# Shaping a minibinder against RsfS

Our target is the ribosomal silencing factor RsfS from Chloroflexota, a member of a family that binds the large ribosomal subunit and keeps it from joining the small one. The site we are looking at spans several strands and the helices and loops beside them. Every structure and outcome here comes from a computer's prediction of how well the two proteins fit together, with nothing measured at the bench.

The target sequence: MKREVLLDTLELAHKIVDILDEKQGEDILFLDIREVSTLSEYFIICTGSSVRQVQALIKTVKREIKKEYGVNPRIEGEAQAGWMLADYGDLILHVFSPDRRDFYRLEELWSDGKTVLHLQ

Our starting design, a 94-residue minibinder: NEKERIYRILQLYVQILMEFALILRALRRLAEKSKNKKKIKKEISEANSSTFDTIYYIFDKADEDPSDDSAEEILEKIIKILEKIIEIIILLLQ

The two are predicted to dock like this:
Amino acid sequence: MKREVLLDTLELAHKIVDILDEKQGEDILFLDIREVSTLSEYFIICTGSSVRQVQALIKTVKREIKKEYGVNPRIEGEAQAGWMLADYGDLILHVFSPDRRDFYRLEELWSDGKTVLHLQ
Amino acid sequence: NEKERIYRILQLYVQILMEFALILRALRRLAEKSKNKKKIKKEISEANSSTFDTIYYIFDKADEDPSDDSAEEILEKIIKILEKIIEIIILLLQ
């Protein structure tokens, strides 16, 4: 089987987790949702302590992933609203402010997914 | 109590709307292959804006001591967005 894909989605997810951790993202949850969803394969959920931190985390991930892998996400949401996402296709990064993460409880919605990693 | 029930309803609405955002993301990827791509992308963008505006509205209402009237109003917005998502799916199937 000829392999054309240079970027493994799992490798990308672990790199994003490392970047978030280095930039002091909080409560980083990496979920494998392949068995419960056809819309995506992986979620990464992270808390930024402020509106500025939410924006900074997304911005840093975008910059570093482009630098290392040449890949850009589609950005949705607004830092001022306390929620942003970076859509890499089969992997979606969600960054919330603390109050919005508590309100939404995204991880409860996909509780049937498999937790790959949880950095608190 | 009644206030706790209303907050749980609004929480469920935000979860539904975030699912709409994910669906619209998937539809946008499918729209890249469509002959009607320009029109479909426009409809997706409008539905996506409505989805996020409604999420922001819920956050505001949750902060302002919401009521059954608030919950009903927001449900009407959700239904309108769902109707638009269905229209987009129909366009994609053509």

On the target's strands lie F43, W83, L85, I92 and H94, along with charged R74, E76 and D87. Its helices supply R100, F103, Y104, L106 and W110, and its loops add L39 and G89. The binder meets this surface with helix 1, which holds positions 7 to 29, and helix 2, which holds positions 48 to 63. Each step mutates the running best and is compared with it.

## The two helices across the site

We begin with L to Y at position 22, in helix 1, and the calculation has no preference. Leucine rests against the target's L39 and W110. Tyrosine keeps both, reaches F43 and I92, and hydrogen bonds to H94, while the binder's R29 slips off the target's G89. A ring evidently fits here, but extra contacts need not make a better design. We keep leucine.

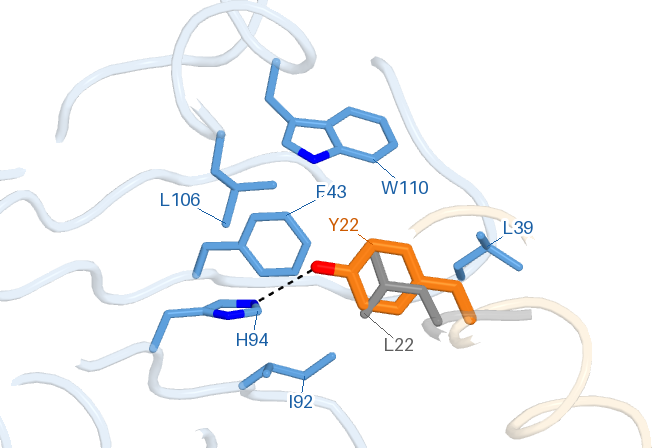
L to Y at position 22 near the target's L39, F43, H94 and W110, with the old side chain gray, the new one orange and target residues blue. Dashes in these pictures mark polar contacts in a single prediction; some don't hold up in repeat predictions, and the text doesn't count them.

Next come M to Q at position 18, in helix 1, and F to A at position 52, in helix 2, a pair that is strongly disfavored. Methionine lies against the target's W83 and Y104, and phenylalanine against E76 and W83. The mutant cannot be placed reliably, so we have no new contacts to read. Both mutations take nonpolar surface away from W83, a plausible cause, though we cannot divide the blame.

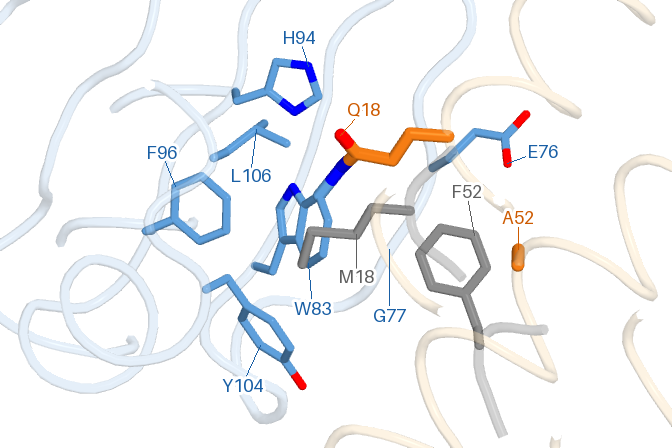
M to Q at position 18 and F to A at position 52, with the target's E76, W83, H94 and Y104.

Now we make M to D at position 18 on its own. The calculation disfavors it, and again the docking is uncertain. Aspartate is short and charged, and putting it among the aromatic rings that methionine touches probably costs it water without offering a good partner in return.

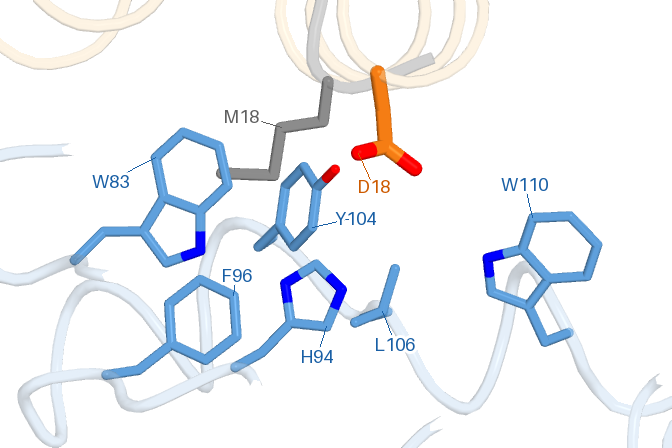
M to D at position 18, among the target's W83, H94, Y104 and L106.

Q to F at position 11, in helix 1, together with D to E at position 63, in helix 2, is also disfavored. The glutamine hydrogen bonds to the backbone of the target's F103, which a phenylalanine side chain cannot do, and the aspartate only grazes R100. Losing that bond may matter, but with paired mutations and no dependable model of the complex, this remains a guess.

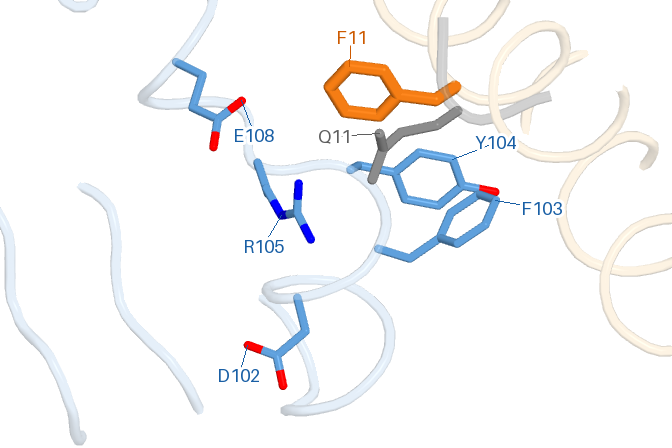
Q to F at position 11, beside the target's F103, Y104 and R105.

With R to A at position 25, in helix 1, the calculation is indifferent. That is surprising, because arginine forms a salt bridge with the target's D87, touches I92 and hydrogen bonds to the backbones of L39 and G89. Alanine merely brushes D87. The binder's R29 and Y56 pick up bonds to the target's backbone at L39 and E78, respectively, which may compensate. The running best is unchanged.

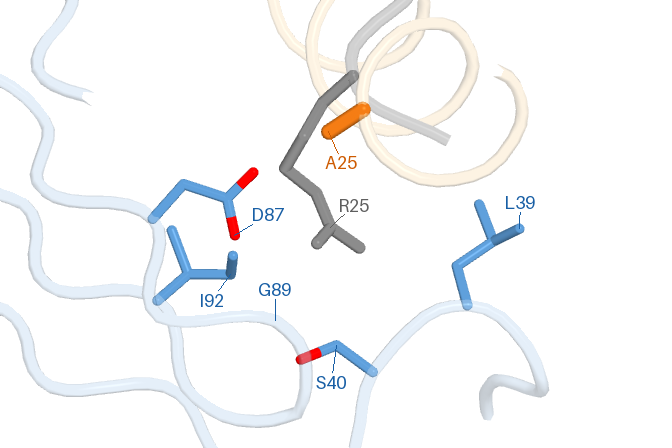
R to A at position 25, with the target's L39, D87, G89 and I92.

We then combine L to R at position 22 with Y to W at position 56, in helix 2. This is disfavored, and no trustworthy arrangement emerges. Arginine brings a charge to where leucine meets the target's L39 and W110, and tryptophan adds bulk where tyrosine meets E78 and A81. Either could be the trouble.

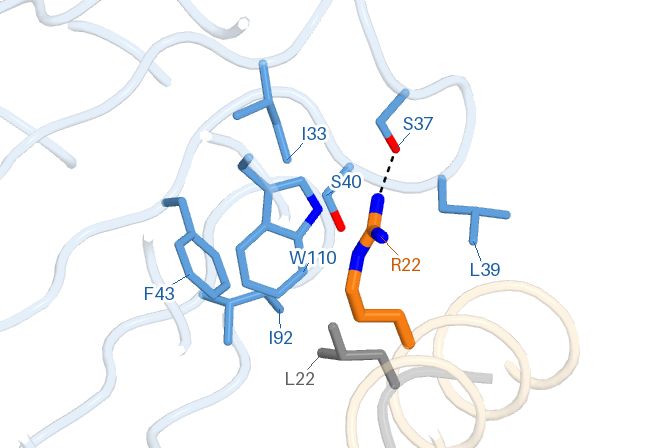
L to R at position 22, near the target's L39, F43, I92 and W110.

## The strands around W83

R to K at position 25 and F to W at position 52 are together favored by the calculation. Lysine preserves the salt bridge to the target's D87 and the bond to the G89 backbone, giving up the bond to L39. Tryptophan keeps phenylalanine's contacts with E76 and W83, spreads onto G77 and L85, and hydrogen bonds to E76, something its ring NH makes possible. The binder's M18 also gains contact with the target's H94. The broader ring is an attractive explanation, but neither mutation is tested alone. Both go into the new running best.

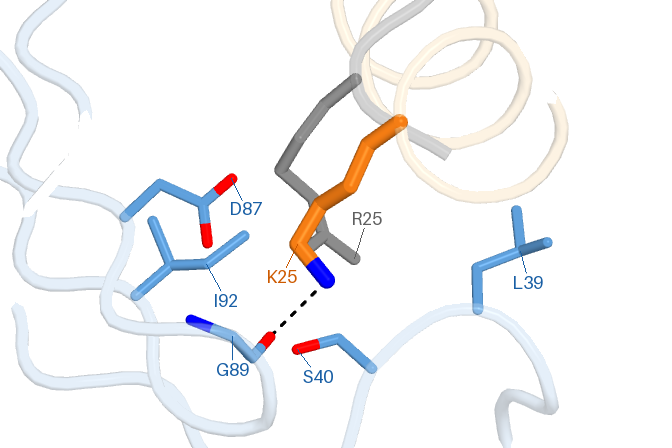
R to K at position 25, with the target's L39, D87, G89 and I92.

Next is M to F at position 18, which the calculation strongly favors. In the running best, methionine touches the target's W83, L85, H94 and L106. Phenylalanine holds on to W83 and H94 and reaches F43, so it sits among rings. A flat, rigid side chain probably fills this space better than a flexible one. As this is a single mutation, we can give it the credit, and we carry it forward.

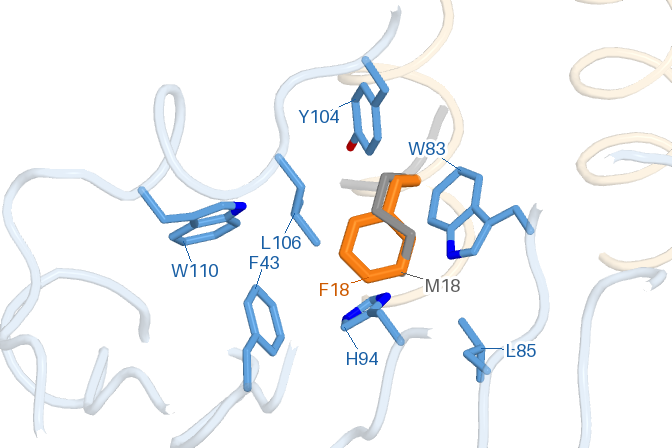
M to F at position 18, surrounded by the target's F43, W83, L85, H94 and L106.

## The rim, from L39 to F103

Y to N at position 7, in helix 1, paired with Y to L at position 56, comes out disfavored. The binder's Y7 leans on the target's F103, which asparagine hardly reaches. Its Y56 covers G77, E78 and A81, whereas leucine meets only E78. Both edges lose coverage, and we cannot tell which loss counts.

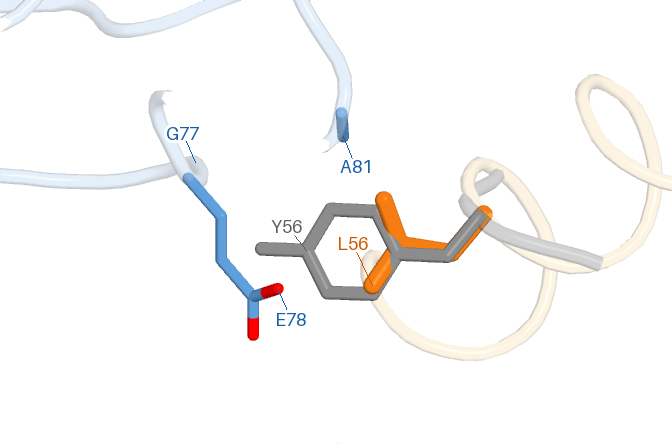
Y to L at position 56, facing the target's G77, E78 and A81.

Now we take V to P at position 14 and E to Q at position 19, both in helix 1, with I to L at position 55, in helix 2. They are neither favored nor disfavored. Proline still touches the target's Y104, glutamine stays as peripheral as glutamate, and leucine keeps W83 while adding a backbone hydrogen bond with Y104. Elsewhere gains and losses mix, including loss of the salt bridge from the binder's D63 to the target's R100. Proline usually strains a helix, so I would treat this tolerance cautiously. None of these is retained.

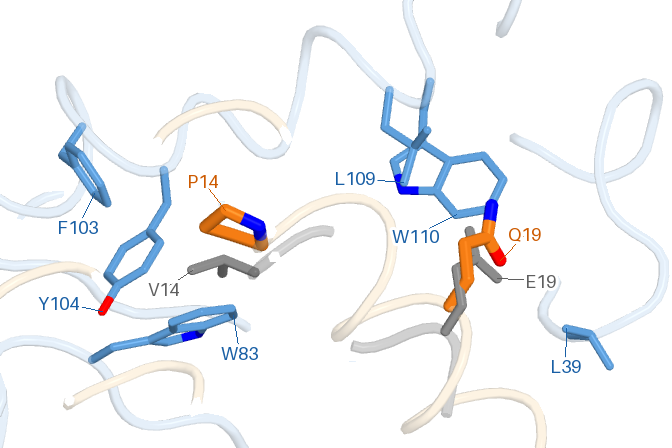
V to P at position 14 and E to Q at position 19, with the target's L39, Y104, L109 and W110.

The calculation strongly disfavors L to Q at position 10, L to V at position 22 and N to S at position 48, made together. Position 10, in helix 1, has no lasting contact with the target in either form, and valine still meets the target's L39. Serine, in helix 2, loses the hydrogen bond that asparagine makes to the target's E76. That is the visible loss, but the two leucines might also support the binder's own helices.

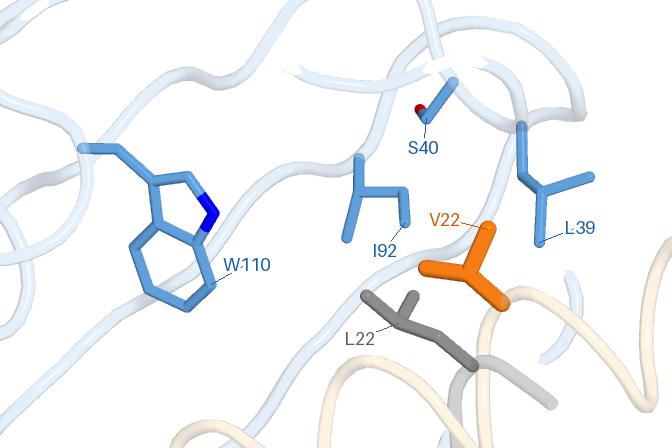
L to V at position 22, near the target's L39, I92 and W110.

D to Q at position 63, alone, is disfavored. Aspartate now forms a salt bridge with the target's R100, and neutral glutamine finds no stable partner. The binder's Y56 and F59 also lose touch with the target's G77 and W83, respectively. The charge pair probably helps seat this end of helix 2, although we have just seen it disappear without penalty in another setting.

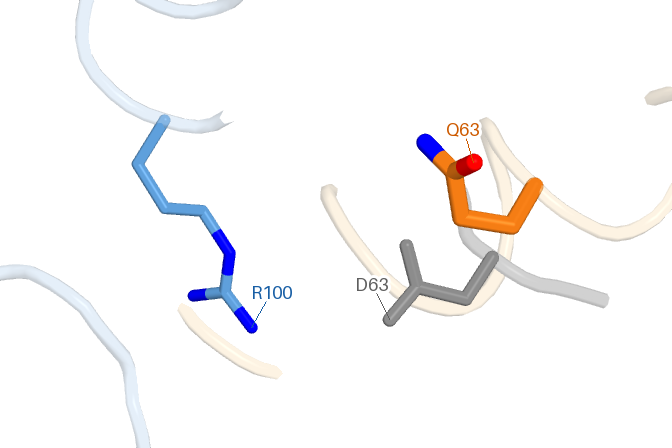
D to Q at position 63, opposite the target's R100.

Staying in helix 2, we try W to I at position 52 with F to G at position 59, and the result is strongly disfavored. Isoleucine keeps the target's E76 and W83 but loses G77 and L85. Glycine gives up phenylalanine's packing against A81, W83 and R100, making a backbone hydrogen bond with R100 instead. The binder's F18 also shifts from the target's F43 and H94 toward F96 and Y104, so removing both rings may unsettle the center.

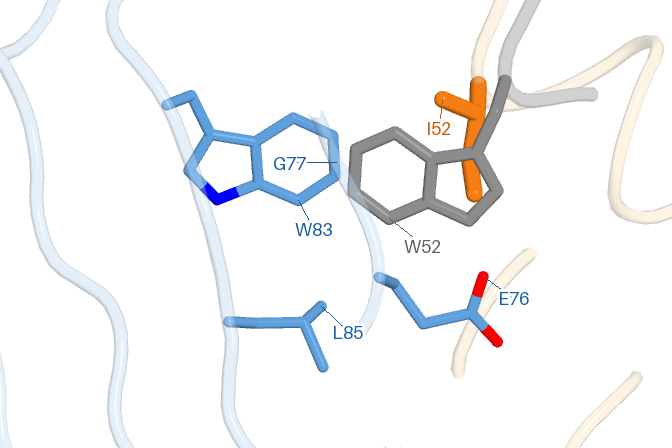
W to I at position 52, over the target's E76, G77, W83 and L85.

K to H at position 25 with I to A at position 58, in helix 2, is likewise strongly disfavored. Histidine trades lysine's salt bridge for a hydrogen bond to the target's D87, loses the G89 bond and contacts R74. Position 58 makes no consistent contact before or after. Since alanine was tolerated at 25 earlier, the missing salt bridge is an incomplete explanation. Histidine may fit awkwardly, or the isoleucine may brace the binder internally.

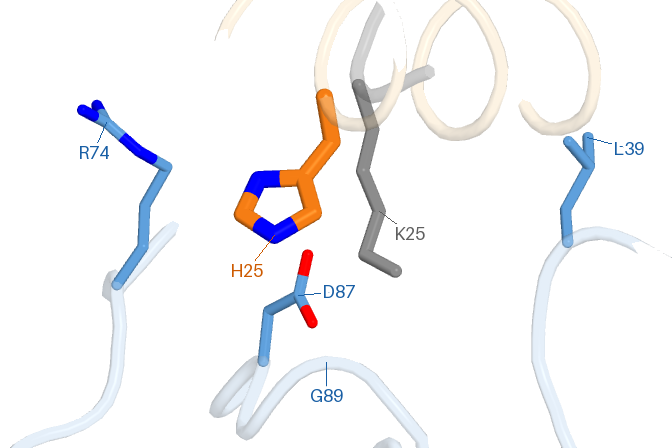
K to H at position 25, with the target's R74, D87 and G89.

## The target's helices and the aromatic center

Here we make Q to R at position 11, Y to N at position 56 and F to G at position 59. The calculation favors the combination. Arginine keeps the hydrogen bond to the backbone of the target's F103 and lies along Y104 and R105, despite sharing a charge with the latter. Asparagine retains only A81 from tyrosine's contacts, and glycine again exchanges ring packing for a backbone bond with R100.

Smaller side chains may let helix 2 settle closer, but the contacts don't establish why the trio works. Glycine at 59 also appeared in a strongly disfavored pair, which casts suspicion on its partner there, the isoleucine at 52. All three mutations join the running best.

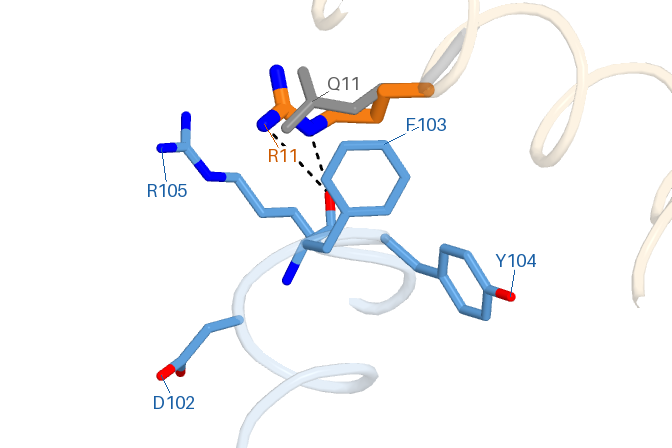
Q to R at position 11, alongside the target's F103, Y104 and R105.

V to A at position 14 leaves the calculation essentially unmoved. Alanine still touches the target's Y104, while the binder's I55 and I58 gain contact with Y104 and F103, respectively. Position 14 seems undemanding about size, and valine stays.

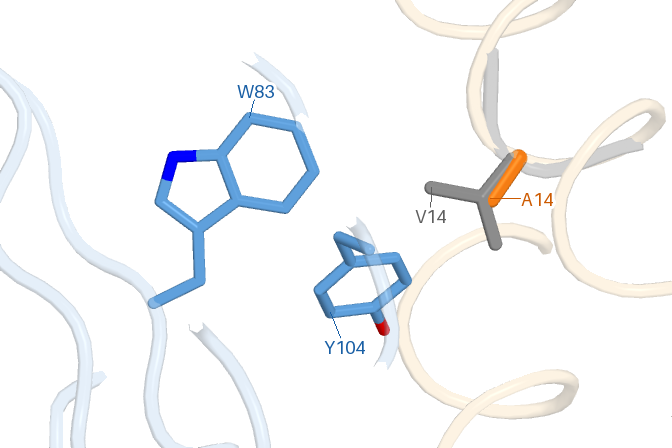
V to A at position 14, near the target's W83 and Y104.

F to H at position 18, with A to V at position 26, also in helix 1, is disfavored. Phenylalanine now contacts the target's F43, W83, H94, L106 and W110, of which histidine keeps just W83 and L106. Position 26 only skims L39 either way. The likelier cause is the smaller, more polar ring at 18.

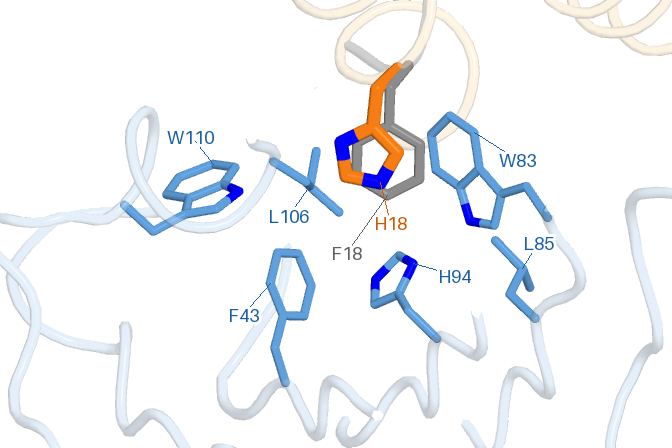
F to H at position 18, among the target's F43, W83, H94, L106 and W110.

When we pair F to L at position 18 with N to Y at position 56, the design is strongly disfavored. Leucine keeps the target's H94, L106 and W110 but loses F43 and W83. The restored tyrosine adds E78 to asparagine's contact with A81. This suggests that being nonpolar is not enough at 18, although the larger residue at 56 may share the responsibility.

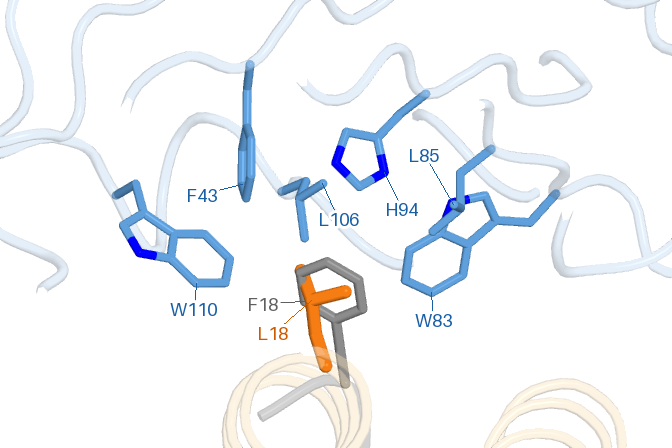
F to L at position 18, with the target's F43, W83, H94, L106 and W110.

R to S at position 11 with G to V at position 59 is strongly disfavored by the calculation. Serine hydrogen bonds to the backbones of the target's F103 and Y104 but loses arginine's packing along Y104 and R105. Valine touches A81, R100 and Y104, while glycine's backbone bond with R100 disappears. The binder's Y7 and N56 also come away from the target's F103 and A81, respectively. Perhaps the branched valine props helix 2 away, or perhaps serine is too short.

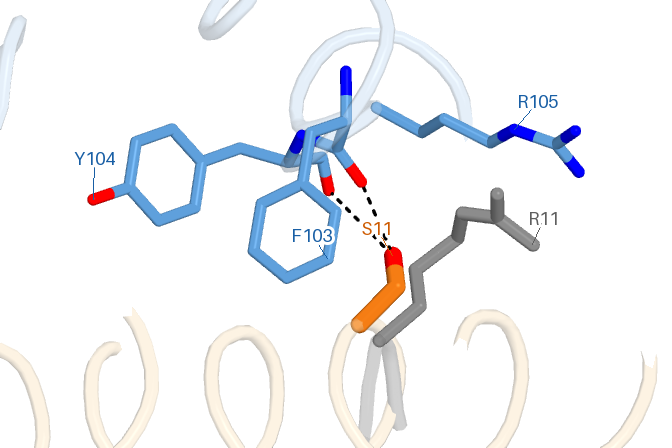
R to S at position 11, beside the target's F103, Y104 and R105.

## The whole interface

The best design overall carries Q to R at position 11, M to F at 18, R to K at 25, F to W at 52, Y to N at 56 and F to G at 59. The calculation strongly favors it over the start and models its interface with confidence.

Its sequence: NEKERIYRILRLYVQILFEFALILKALRRLAEKSKNKKKIKKEISEANSSTWDTINYIGDKADEDPSDDSAEEILEKIIKILEKIIEIIILLLQ

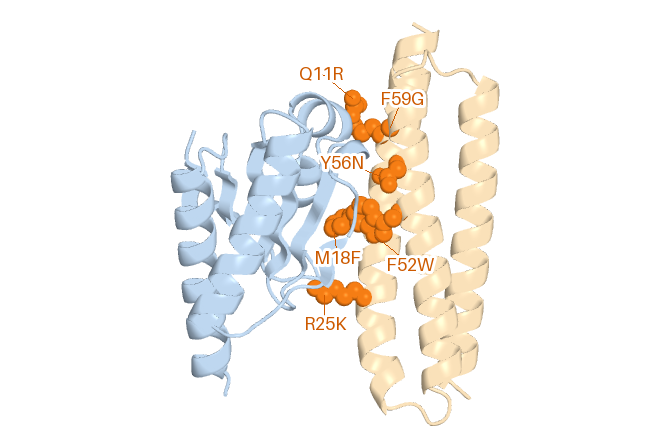
The whole final complex, with the target pale blue, the binder pale orange and side chains that differ from the start as orange spheres.

So what does this target want? Above all, the predictions favor large aromatic side chains around its W83. The clearest case is phenylalanine at binder position 18, nestled among the target's F43, W83, H94, L106 and W110. Tryptophan at binder position 52 covers the strand from E76 across to L85, though its benefit is seen only alongside another mutation. Every design with a polar residue or leucine at 18, or a smaller side chain at 52, is disfavored.

Around that center, the favored design uses polar side chains to hold the edges. The binder's R11 and Q15 bond to the target's backbone at F103 and Y104, its N48 bonds to E76, and its K25 and D63 pair with the target's D87 and R100. Of those charge pairs, the acid at 63 has the more direct support. Binder position 22 accepts leucine or tyrosine, position 14 tolerates alanine, and small residues at 56 and 59 are favored in company with arginine at 11.

The predictions argue against shrinking the aromatic center or placing a charge at position 18, and they counsel care with nonpolar residues that may support the binder's own fold. They also show that more contacts alone do not promise tighter predicted binding.